Substitutions in a minibinder against a Bacillales ferredoxin domain

The target was a (2Fe-2S) ferredoxin domain-containing protein from Bacillales.

Target sequence: MDKHKAVPKVLTEEERQKKRALSKRLMSSMKQHVLVCNGGCCTIRGDSEAVLQSFKEAVELYDTENSIRVTATQCLSRCGDACSVVVYPEGAWYKHLKPEDIAAFVQEHLLKQNLKESHLSYLYEQGQFVSREAT

Starting binder sequence: QSIVEAALEQIKKSGGKTVRVKIRLDGDKVVEVEIPVDSISKPVKVLRQVSSSLDYDEYKELKKQFLEIVEAAKAAQ

Predicted starting complex, target first:
């Protein structure tokens, strides 16, 4: 008998209801969902693990209203944009974010709900993604 | 008040590396923390350490007061 396996906790109905209520609160408070590419090319070209950790730390400290969710993804098919970062619901696709950019990005752009134009590659507008890169 | 003012006095007296504060939450719960004020990653470590003992509303309230202290400390340096 493998006594090192944890027995799954069976939740009471009260505990299940509390978890559902918390989930609803977290979803309703979320104003932005940040997706950080952590696929192979972004980990090589863009130091994506460090960018991801910078996002998690900055959001933990500065996002006191729990309005920002950060999720790592597999490849987003934008390898030339490493590190690629996407923000919804705006549909804003950012390029070349580095770990040292993230604290300011969270404070000055995400929490203030404005775009970081210098690193914006695409934006969803009127039913499609439009290039926002400077010519 | 006075939690931010107390923190600033500690920084002036001690040279500013850490601030020890008692943060009062709703329901008369008090969380005592020692906050390093010299980098973002160290304050976050303290937040993560206390988060497991708090429910959602308690942690949200703690984060607001915690950030006030961190920002005041950064401004004082």
């Amino acid at each position: 008998m493998d006594k090192h396996k944890a027995v799954p906790k069976v939740l009471t109905e009260e505990e299940r209801q509390k978890k559902r209520a918390l989930s609803k609160r977290l979803m309703s408070s979320m104003k932005q969902h940040v997706l950080v590419c952590n696929g192979g090319c972004c980990t090589i070209r863009g130091d994506s693990e460090a960018v991801l950790q910078s996002f998690k730390e900055a959001v933990e400290l500065y996002d006191t209203e729990n309005s920002i969710r950060v999720t790592a993804t597999q490849c987003l098919s934008r390898c030339g944009d490493a590190c690629s970062v996407v923000v919804y619901p705006e549909g804003a696709w950012y390029k070349h974010l580095k770990p040292e950019d993230i604290a300011a990005f969270v404070q000055e752009h995400l929490l203030k709900q404005n775009l970081k134009e210098s690193h914006l590659s695409y934006l969803y507008e009127q039913g499609q993604f439009v290039s926002r890169e400077a010519t | 008040q006075s939690i931010v003012e107390a923190a600033l006095e500690q920084i002036k007296k001690s040279g500013g590396k850490t601030v020890r504060v008692k943060i009062r939450l709703d329901g008369d719960k008090v969380v005592e923390v020692e906050i390093p004020v010299d980098s973002i990653s160290k304050p976050v470590k303290v937040l993560r350490q206390v988060s497991s003992s708090l429910d959602y509303d308690e942690y949200k309230e703690l984060k607001k007061q915690f950030l006030e202290i961190v920002e005041a400390a950064k401004a004082a340096q």

All structures and effects on binding were computed with a model, not measured.

1. Once p.Ile40Leu, p.Lys60Arg and p.Phe66Val were introduced, the starting design became a weaker binder in the prediction. Binder Ile40 (helix 2) had rested against target Leu61 and Tyr62, and binder Phe66 (helix 3) against the same leucine; their replacements only grazed these residues. At binder position 60, a salt bridge to target Glu65 gave way to a positive charge near target Arg25. Binder Arg48 also lost its salt bridge to target Glu60. Looser packing and poorer charge pairing may both have contributed, and the starting sequence remained the working design.

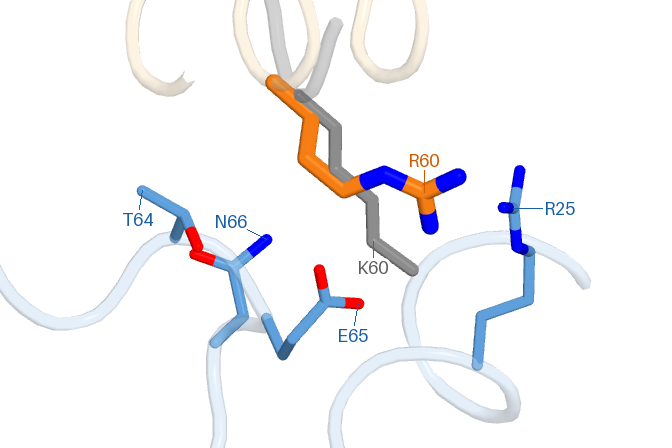
Close-up of p.Lys60Arg near target Arg25, Thr64, Glu65 and Asn66, with the old side chain gray, the new one orange and target residues blue. In every panel, a dashed line is a polar contact in that particular model; the text follows the consensus of the predictions, so the two can differ.

2. Introduced into the binder, p.Ser39Asp gave an improved predicted affinity. Neither serine nor aspartate at this loop position made a lasting contact with the target, so contacts did not explain the gain. Aspartate can stabilize the start of a helix, and an effect on the adjoining helix 2 was one possibility. This mutant became the working design.

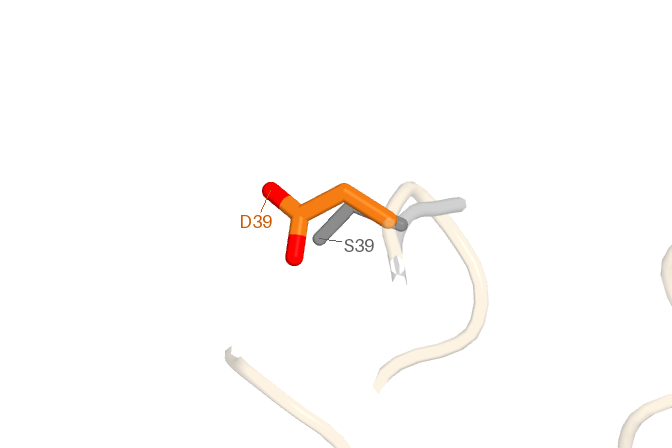
Close-up of p.Ser39Asp, with no target residue near enough to be drawn.

3. The p.Lys64Arg mutant was expected to bind more weakly than the working design. Lys64, in binder helix 3, had lain against target Thr64 and formed a salt bridge with target Glu65. Arginine kept the charge but lost the bridge and scarcely reached the threonine, while binder Leu47 lost its packing against target Glu60. The site appeared to depend on side-chain shape as well as charge, and lysine was retained.

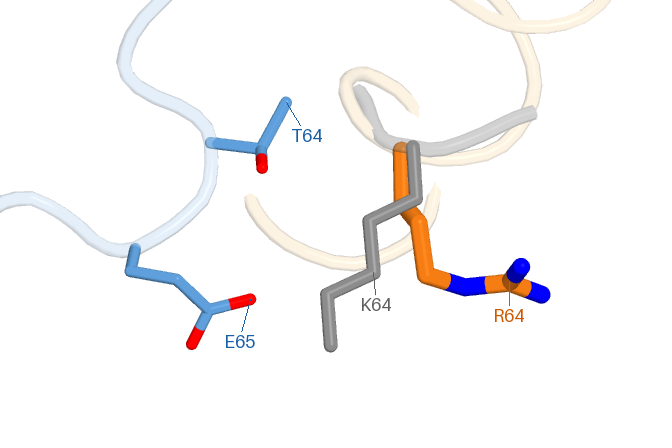
Close-up of p.Lys64Arg with target Thr64 and Glu65.

4. When p.Tyr56Gln, p.Tyr59Lys and p.Lys63His were made together in helix 3, binding was predicted to be far poorer. Binder Tyr56 had covered target Leu22, Arg25 and Leu26 and hydrogen-bonded to Asn66, while binder Tyr59 had hydrogen-bonded to target Glu60. Binder Lys63 had lain along target Thr64, with hydrogen bonds to Asn66 and the Asp63 backbone. The mutant could not be placed reliably on the target. Removing two aromatic rings and a long hydrogen-bond donor was a plausible cause, but their shares could not be separated.

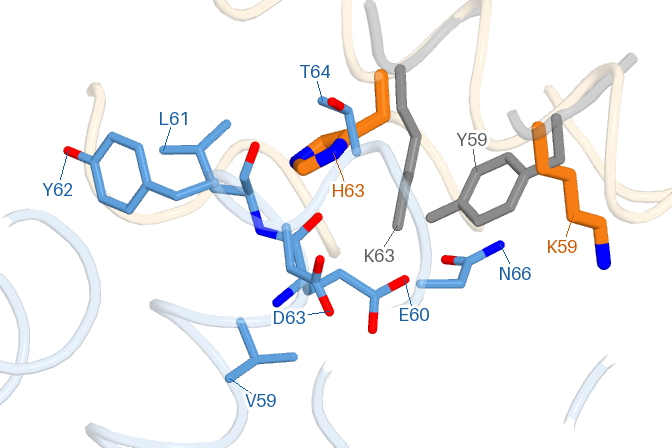
Close-up of p.Lys63His and p.Tyr59Lys, overlaid on the earlier design's pose, with target Val59 through Thr64 and Asn66.

5. The combination of p.Ile40Val, p.Asp57Asn and p.Glu71Gln greatly weakened the modelled interaction. In the working design, binder Ile40 only brushed target Glu57, Leu61 and Tyr62, and binder Glu71 (helix 3) brushed Tyr62. Binder Asp57, also in helix 3, formed a salt bridge with target Arg25, which neutral asparagine could not reproduce. That loss was a reasonable suspect, although the mutant yielded no dependable complex in which to examine it.

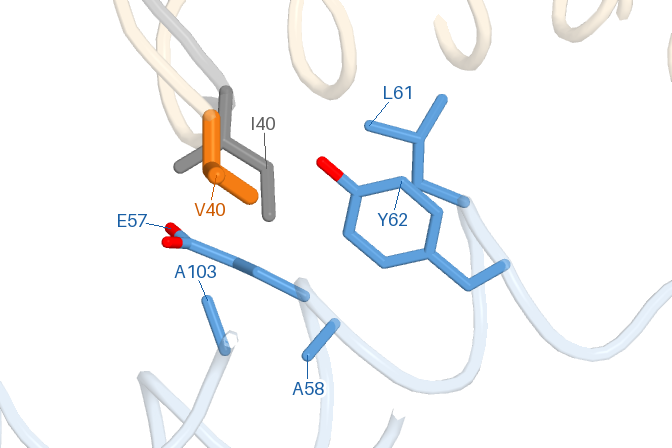
Close-up of p.Ile40Val with target Glu57, Ala58, Leu61, Tyr62 and Ala103.

6. The substitution set p.Arg48Asp, p.Phe66Val and p.Glu71Gln fell far short of the working design in predicted binding. Arg48, in binder helix 2, had paired with target Glu60, and aspartate would bring a like charge to that acid. Valine at binder position 66 also offered target Leu61 less surface than phenylalanine, whereas position 71 had little contact to lose. The binding mode was uncertain, so these explanations remained inferences.

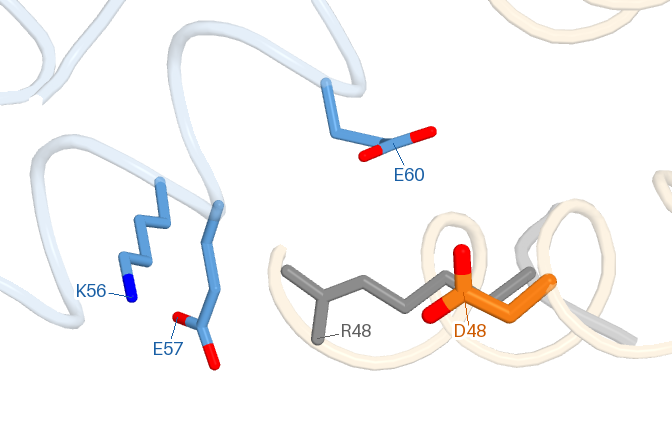
Close-up of p.Arg48Asp, overlaid on the earlier design's pose, with target Lys56, Glu57 and Glu60.

7. With p.Asp57Gln in place, the design became a much weaker binder in the model. The substitution removed the carboxylate that had paired with target Arg25 and lengthened the side chain, and no credible docked arrangement remained. Because it was made alone, it showed that binder position 57 was sensitive in its own right. Loss of the salt bridge was the likely reason, consistent with mutant 5.

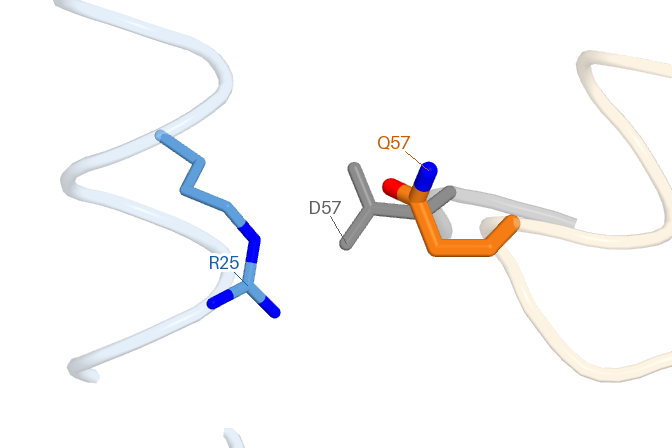
Close-up of p.Asp57Gln with target Arg25.

8. Introduced together, p.Tyr56Trp, p.Asp57Glu and p.Lys64Ala severely compromised the predicted affinity. Tryptophan was bulkier than binder Tyr56 and lacked the hydroxyl suited to target Asn66. Glutamate kept the charge facing target Arg25 but extended its reach, and alanine could not replace the lysine's bridge to target Glu65. The model found no convincing placement. Keeping an aromatic ring and an acid was not enough in this combination, though no single substitution could be blamed.

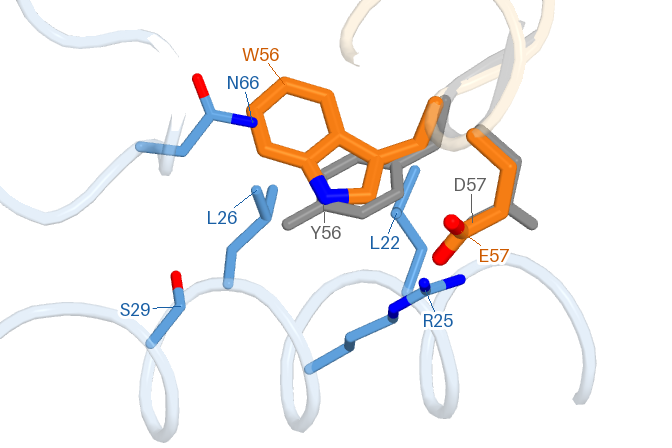
Close-up of p.Tyr56Trp and p.Asp57Glu, overlaid on the earlier design's pose, with target Leu22, Arg25, Leu26, Ser29 and Asn66.

9. The mutant carrying p.Ile40Lys, p.Arg48Glu and p.Glu71Phe was expected to bind far more weakly than the working design. As in mutant 6, an acid replaced the binder arginine that had paired with target Glu60, and the position of the binder became uncertain. Repulsion could account for both results. However, the new lysine near hydrophobic target Leu61, or the new ring near target Tyr62, might also have interfered.

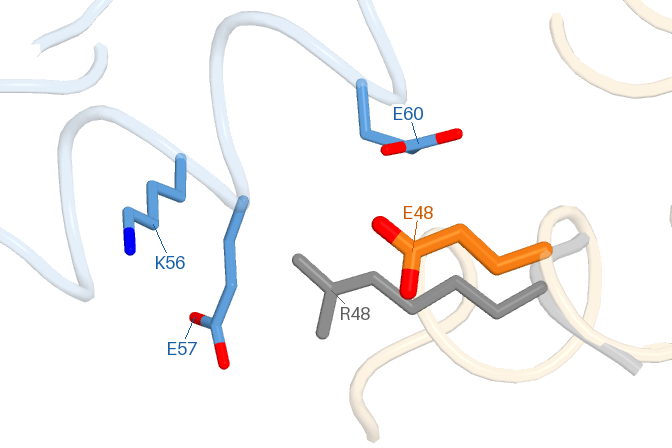
Close-up of p.Arg48Glu, overlaid on the earlier design's pose, with target Lys56, Glu57 and Glu60.

10. When p.Glu71Lys was made, predicted binding was comparable to that of the working design. The glutamate had only skimmed target Tyr62, and the lysine made no persistent contact. Binder Ile40 and Arg48 gained packing against target Glu57 and Glu60, respectively, while binder Leu47 lost it against target Leu61. Tolerance of a charge reversal suggested a peripheral position. The substitution was not carried forward.

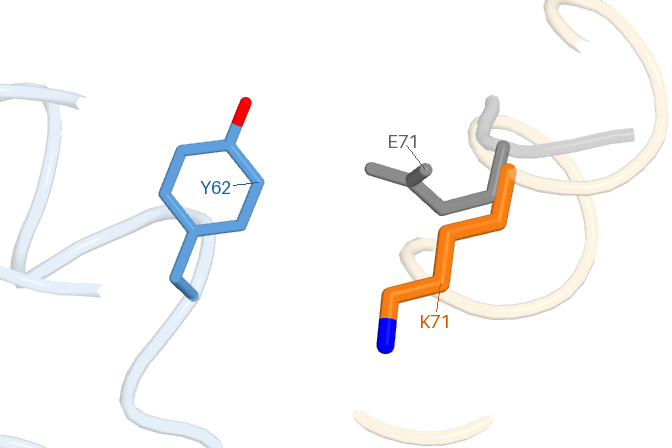
Close-up of p.Glu71Lys with target Tyr62.

11. Together, p.Lys63Gln, p.Leu67Tyr and p.Glu71Lys sharply weakened the computed interaction. Leu67, in binder helix 3, had nestled against target Leu61, Tyr62 and Thr64, where a larger, more polar tyrosine might not fit. Glutamine at binder position 63 lacked the charge and reach of the lysine that had bonded to target Asp63 and Asn66. No trustworthy complex emerged. Since p.Glu71Lys had been tolerated alone, the other two substitutions were the likelier causes.

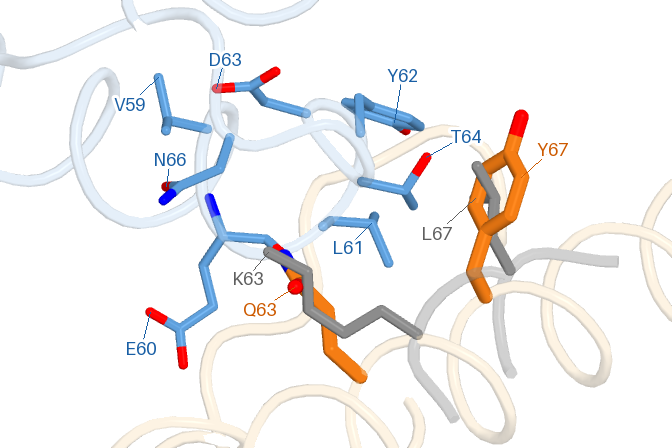
Close-up of p.Lys63Gln and p.Leu67Tyr with target Val59 through Thr64 and Asn66.

12. The single substitution p.Leu67Ala left the mutant far behind the working design in predicted binding. Alanine lost the contact with target Tyr62 and only just reached target Leu61 and Thr64. New packing by binder Arg48, Tyr56 and Val70, against target Glu60, Asn66 and Leu61 respectively, did not compensate. A methyl group was apparently too small to fill the space that leucine had occupied.

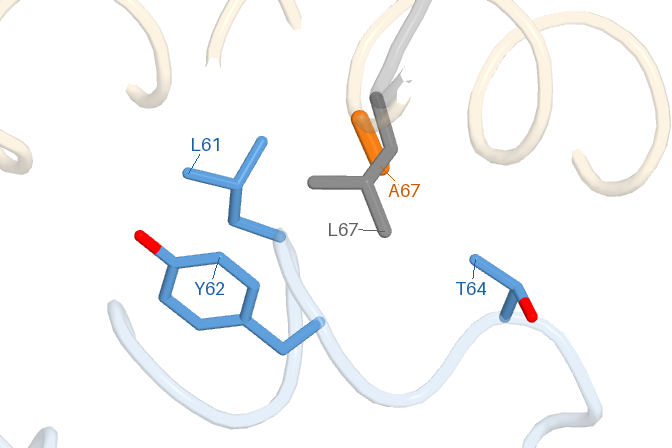
Close-up of p.Leu67Ala with target Leu61, Tyr62 and Thr64.

13. Once p.Leu67Arg was introduced, the design became a far weaker predicted binder. Arginine put a long, charged side chain where leucine had met target Leu61, Tyr62 and Thr64, and the model could not settle on a binding mode. Taken with the alanine and tyrosine mutants, this suggested a need for a nonpolar side chain of about leucine's size.

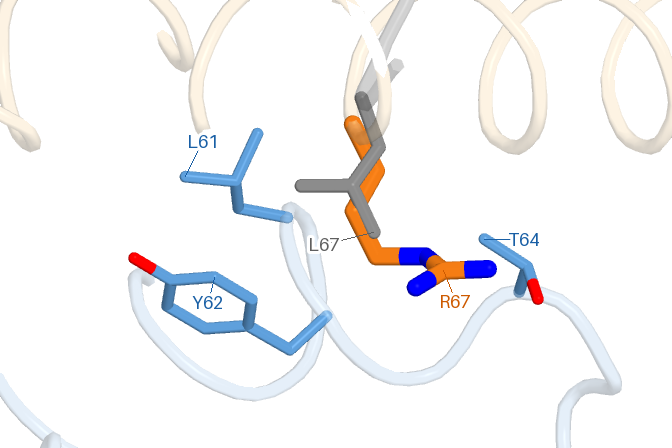
Close-up of p.Leu67Arg with target Leu61, Tyr62 and Thr64.

14. Introduced into the binder, p.Arg48Leu, p.Lys63Leu and p.Phe66Tyr gave a greatly reduced predicted affinity. The two leucines could supply neither the salt bridge to target Glu60 nor the hydrogen bonds to target Asp63 and Asn66. Tyrosine added a hydroxyl to the ring that had rested on target Leu61. With no reliable structure, the substitutions could not be judged separately, but nonpolar side chains seemed poorly suited to these polar partners.

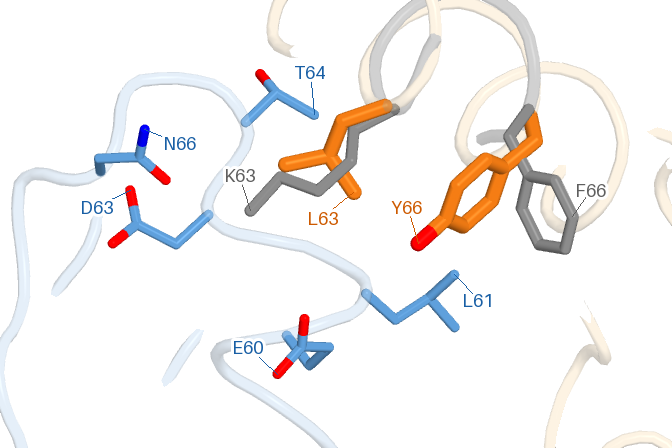
Close-up of p.Lys63Leu and p.Phe66Tyr, overlaid on the earlier design's pose, with target Glu60, Leu61, Asp63, Thr64 and Asn66.

15. The p.Leu8Val mutant was expected to bind more tightly than the working design. Position 8, in binder helix 1, had no stable target contact with either side chain. Binder Arg48 gained packing against target Glu60, and binder Leu47 lost it against target Leu61. The same shifts had accompanied no gain in mutant 10, so they did not explain this one. The substitution joined p.Ser39Asp in the working design.

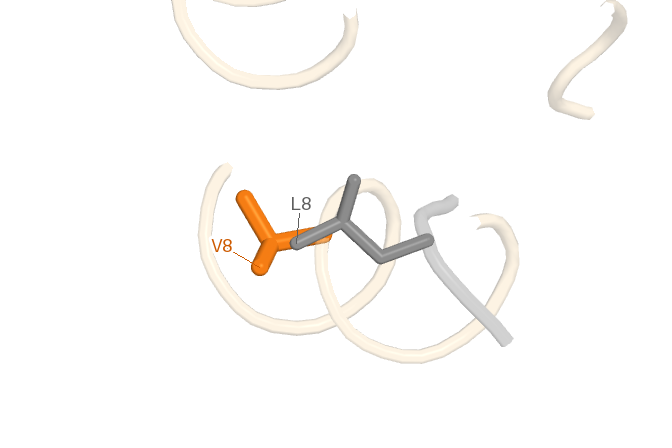
Close-up of p.Leu8Val, with no target residue within drawing range.

16. When p.Ser2Leu, p.Val33Ile and p.Ala73Val were made, predicted binding was better. These positions, in binder helix 1, strand 2 and helix 3, made no sustained target contact before or after. Binder Val44 and Leu47 gained packing against target Glu60 and Leu61, respectively, while binder Ile40, Val44 and Arg48 lost it against target Ala58, Leu61 and Glu60. The larger nonpolar side chains may have adjusted the binder's own fold, but none could be credited individually. All three entered the working design.

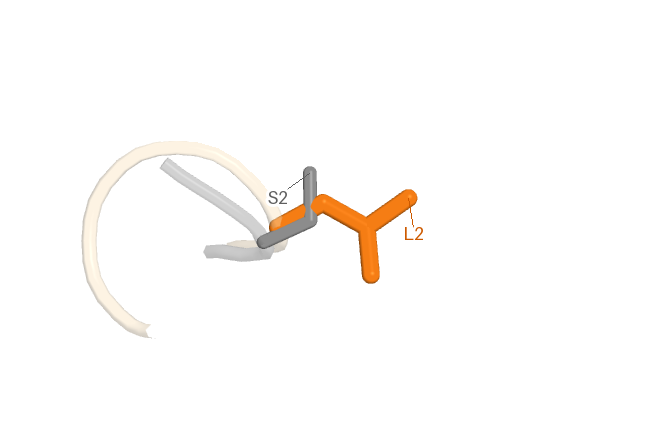
Close-up of p.Ser2Leu, with no target residue close enough to appear.

17. The substitution p.Tyr59His markedly weakened the modelled interaction. Tyr59, in binder helix 3, had hydrogen-bonded to target Glu60, which the shorter histidine hardly reached. Although binder Arg48 gained packing there, binder Ile40 and Ser41 lost their contacts with target Glu57, and binder Leu47 its packing against target Leu61. The tyrosine's reach may therefore have helped to seat helix 2 as well, and it was retained.

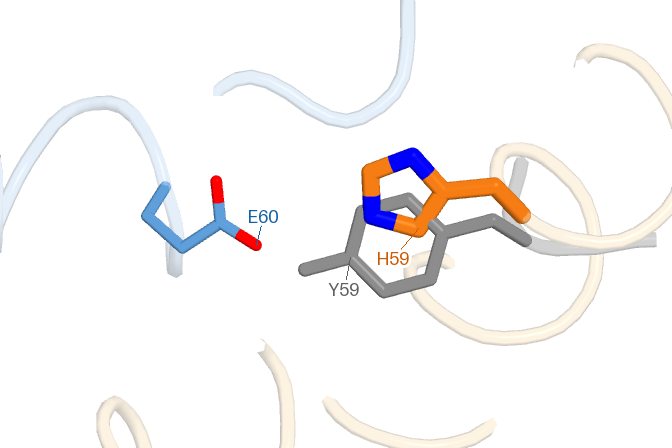
Close-up of p.Tyr59His with target Glu60.

The best design overall was mutant 16, which carried p.Ser2Leu, p.Leu8Val, p.Val33Ile, p.Ser39Asp and p.Ala73Val. It was predicted to bind far better than the starting design, with a confidently modelled interface.

Final binder sequence: QLIVEAAVEQIKKSGGKTVRVKIRLDGDKVVEIEIPVDDISKPVKVLRQVSSSLDYDEYKELKKQFLEIVEAVKAAQ

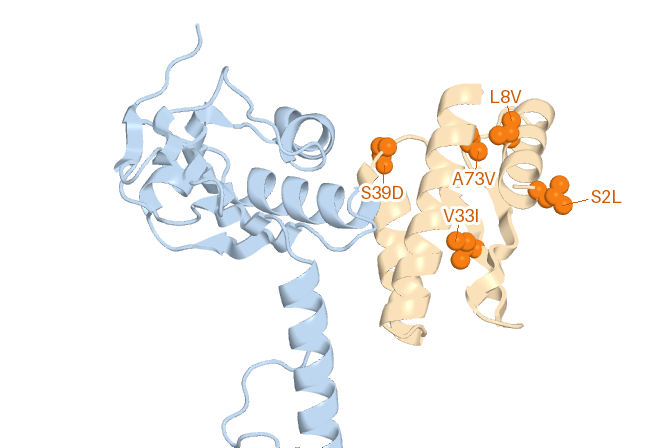
The whole final complex, with the target pale blue, the binder pale orange and side chains that differ from the start as orange spheres.

The predictions favored a binder that met target Leu61 and Tyr62 with well-fitted nonpolar side chains, supplied by Ile40, Leu47, Phe66 and especially Leu67. Around this patch, they favored polar partners of the proper charge and length: binder Asp57 for target Arg25, binder Tyr59 and Arg48 for target Glu60, and binder Lys60 and Lys64 for target Glu65. Binder Lys63 supplied hydrogen bonds to target Asp63 and Asn66, and binder Tyr56 a ring for target Leu22, Arg25 and Leu26. In the final model, binder Val44 also lay against target Glu57 and Glu60, and binder Ser41 hydrogen-bonded to Glu57.

Single substitutions supported the preferences at binder positions 57, 59, 64 and 67; the others rested on combined mutants or modelled contacts. The predictions argued against shrinking or charging position 67, neutralizing position 57, shortening position 59, exchanging Lys64 even for arginine and, less directly, facing target Glu60 with an acid. Every predicted gain came from keeping the contact residues and changing positions that did not steadily touch the target.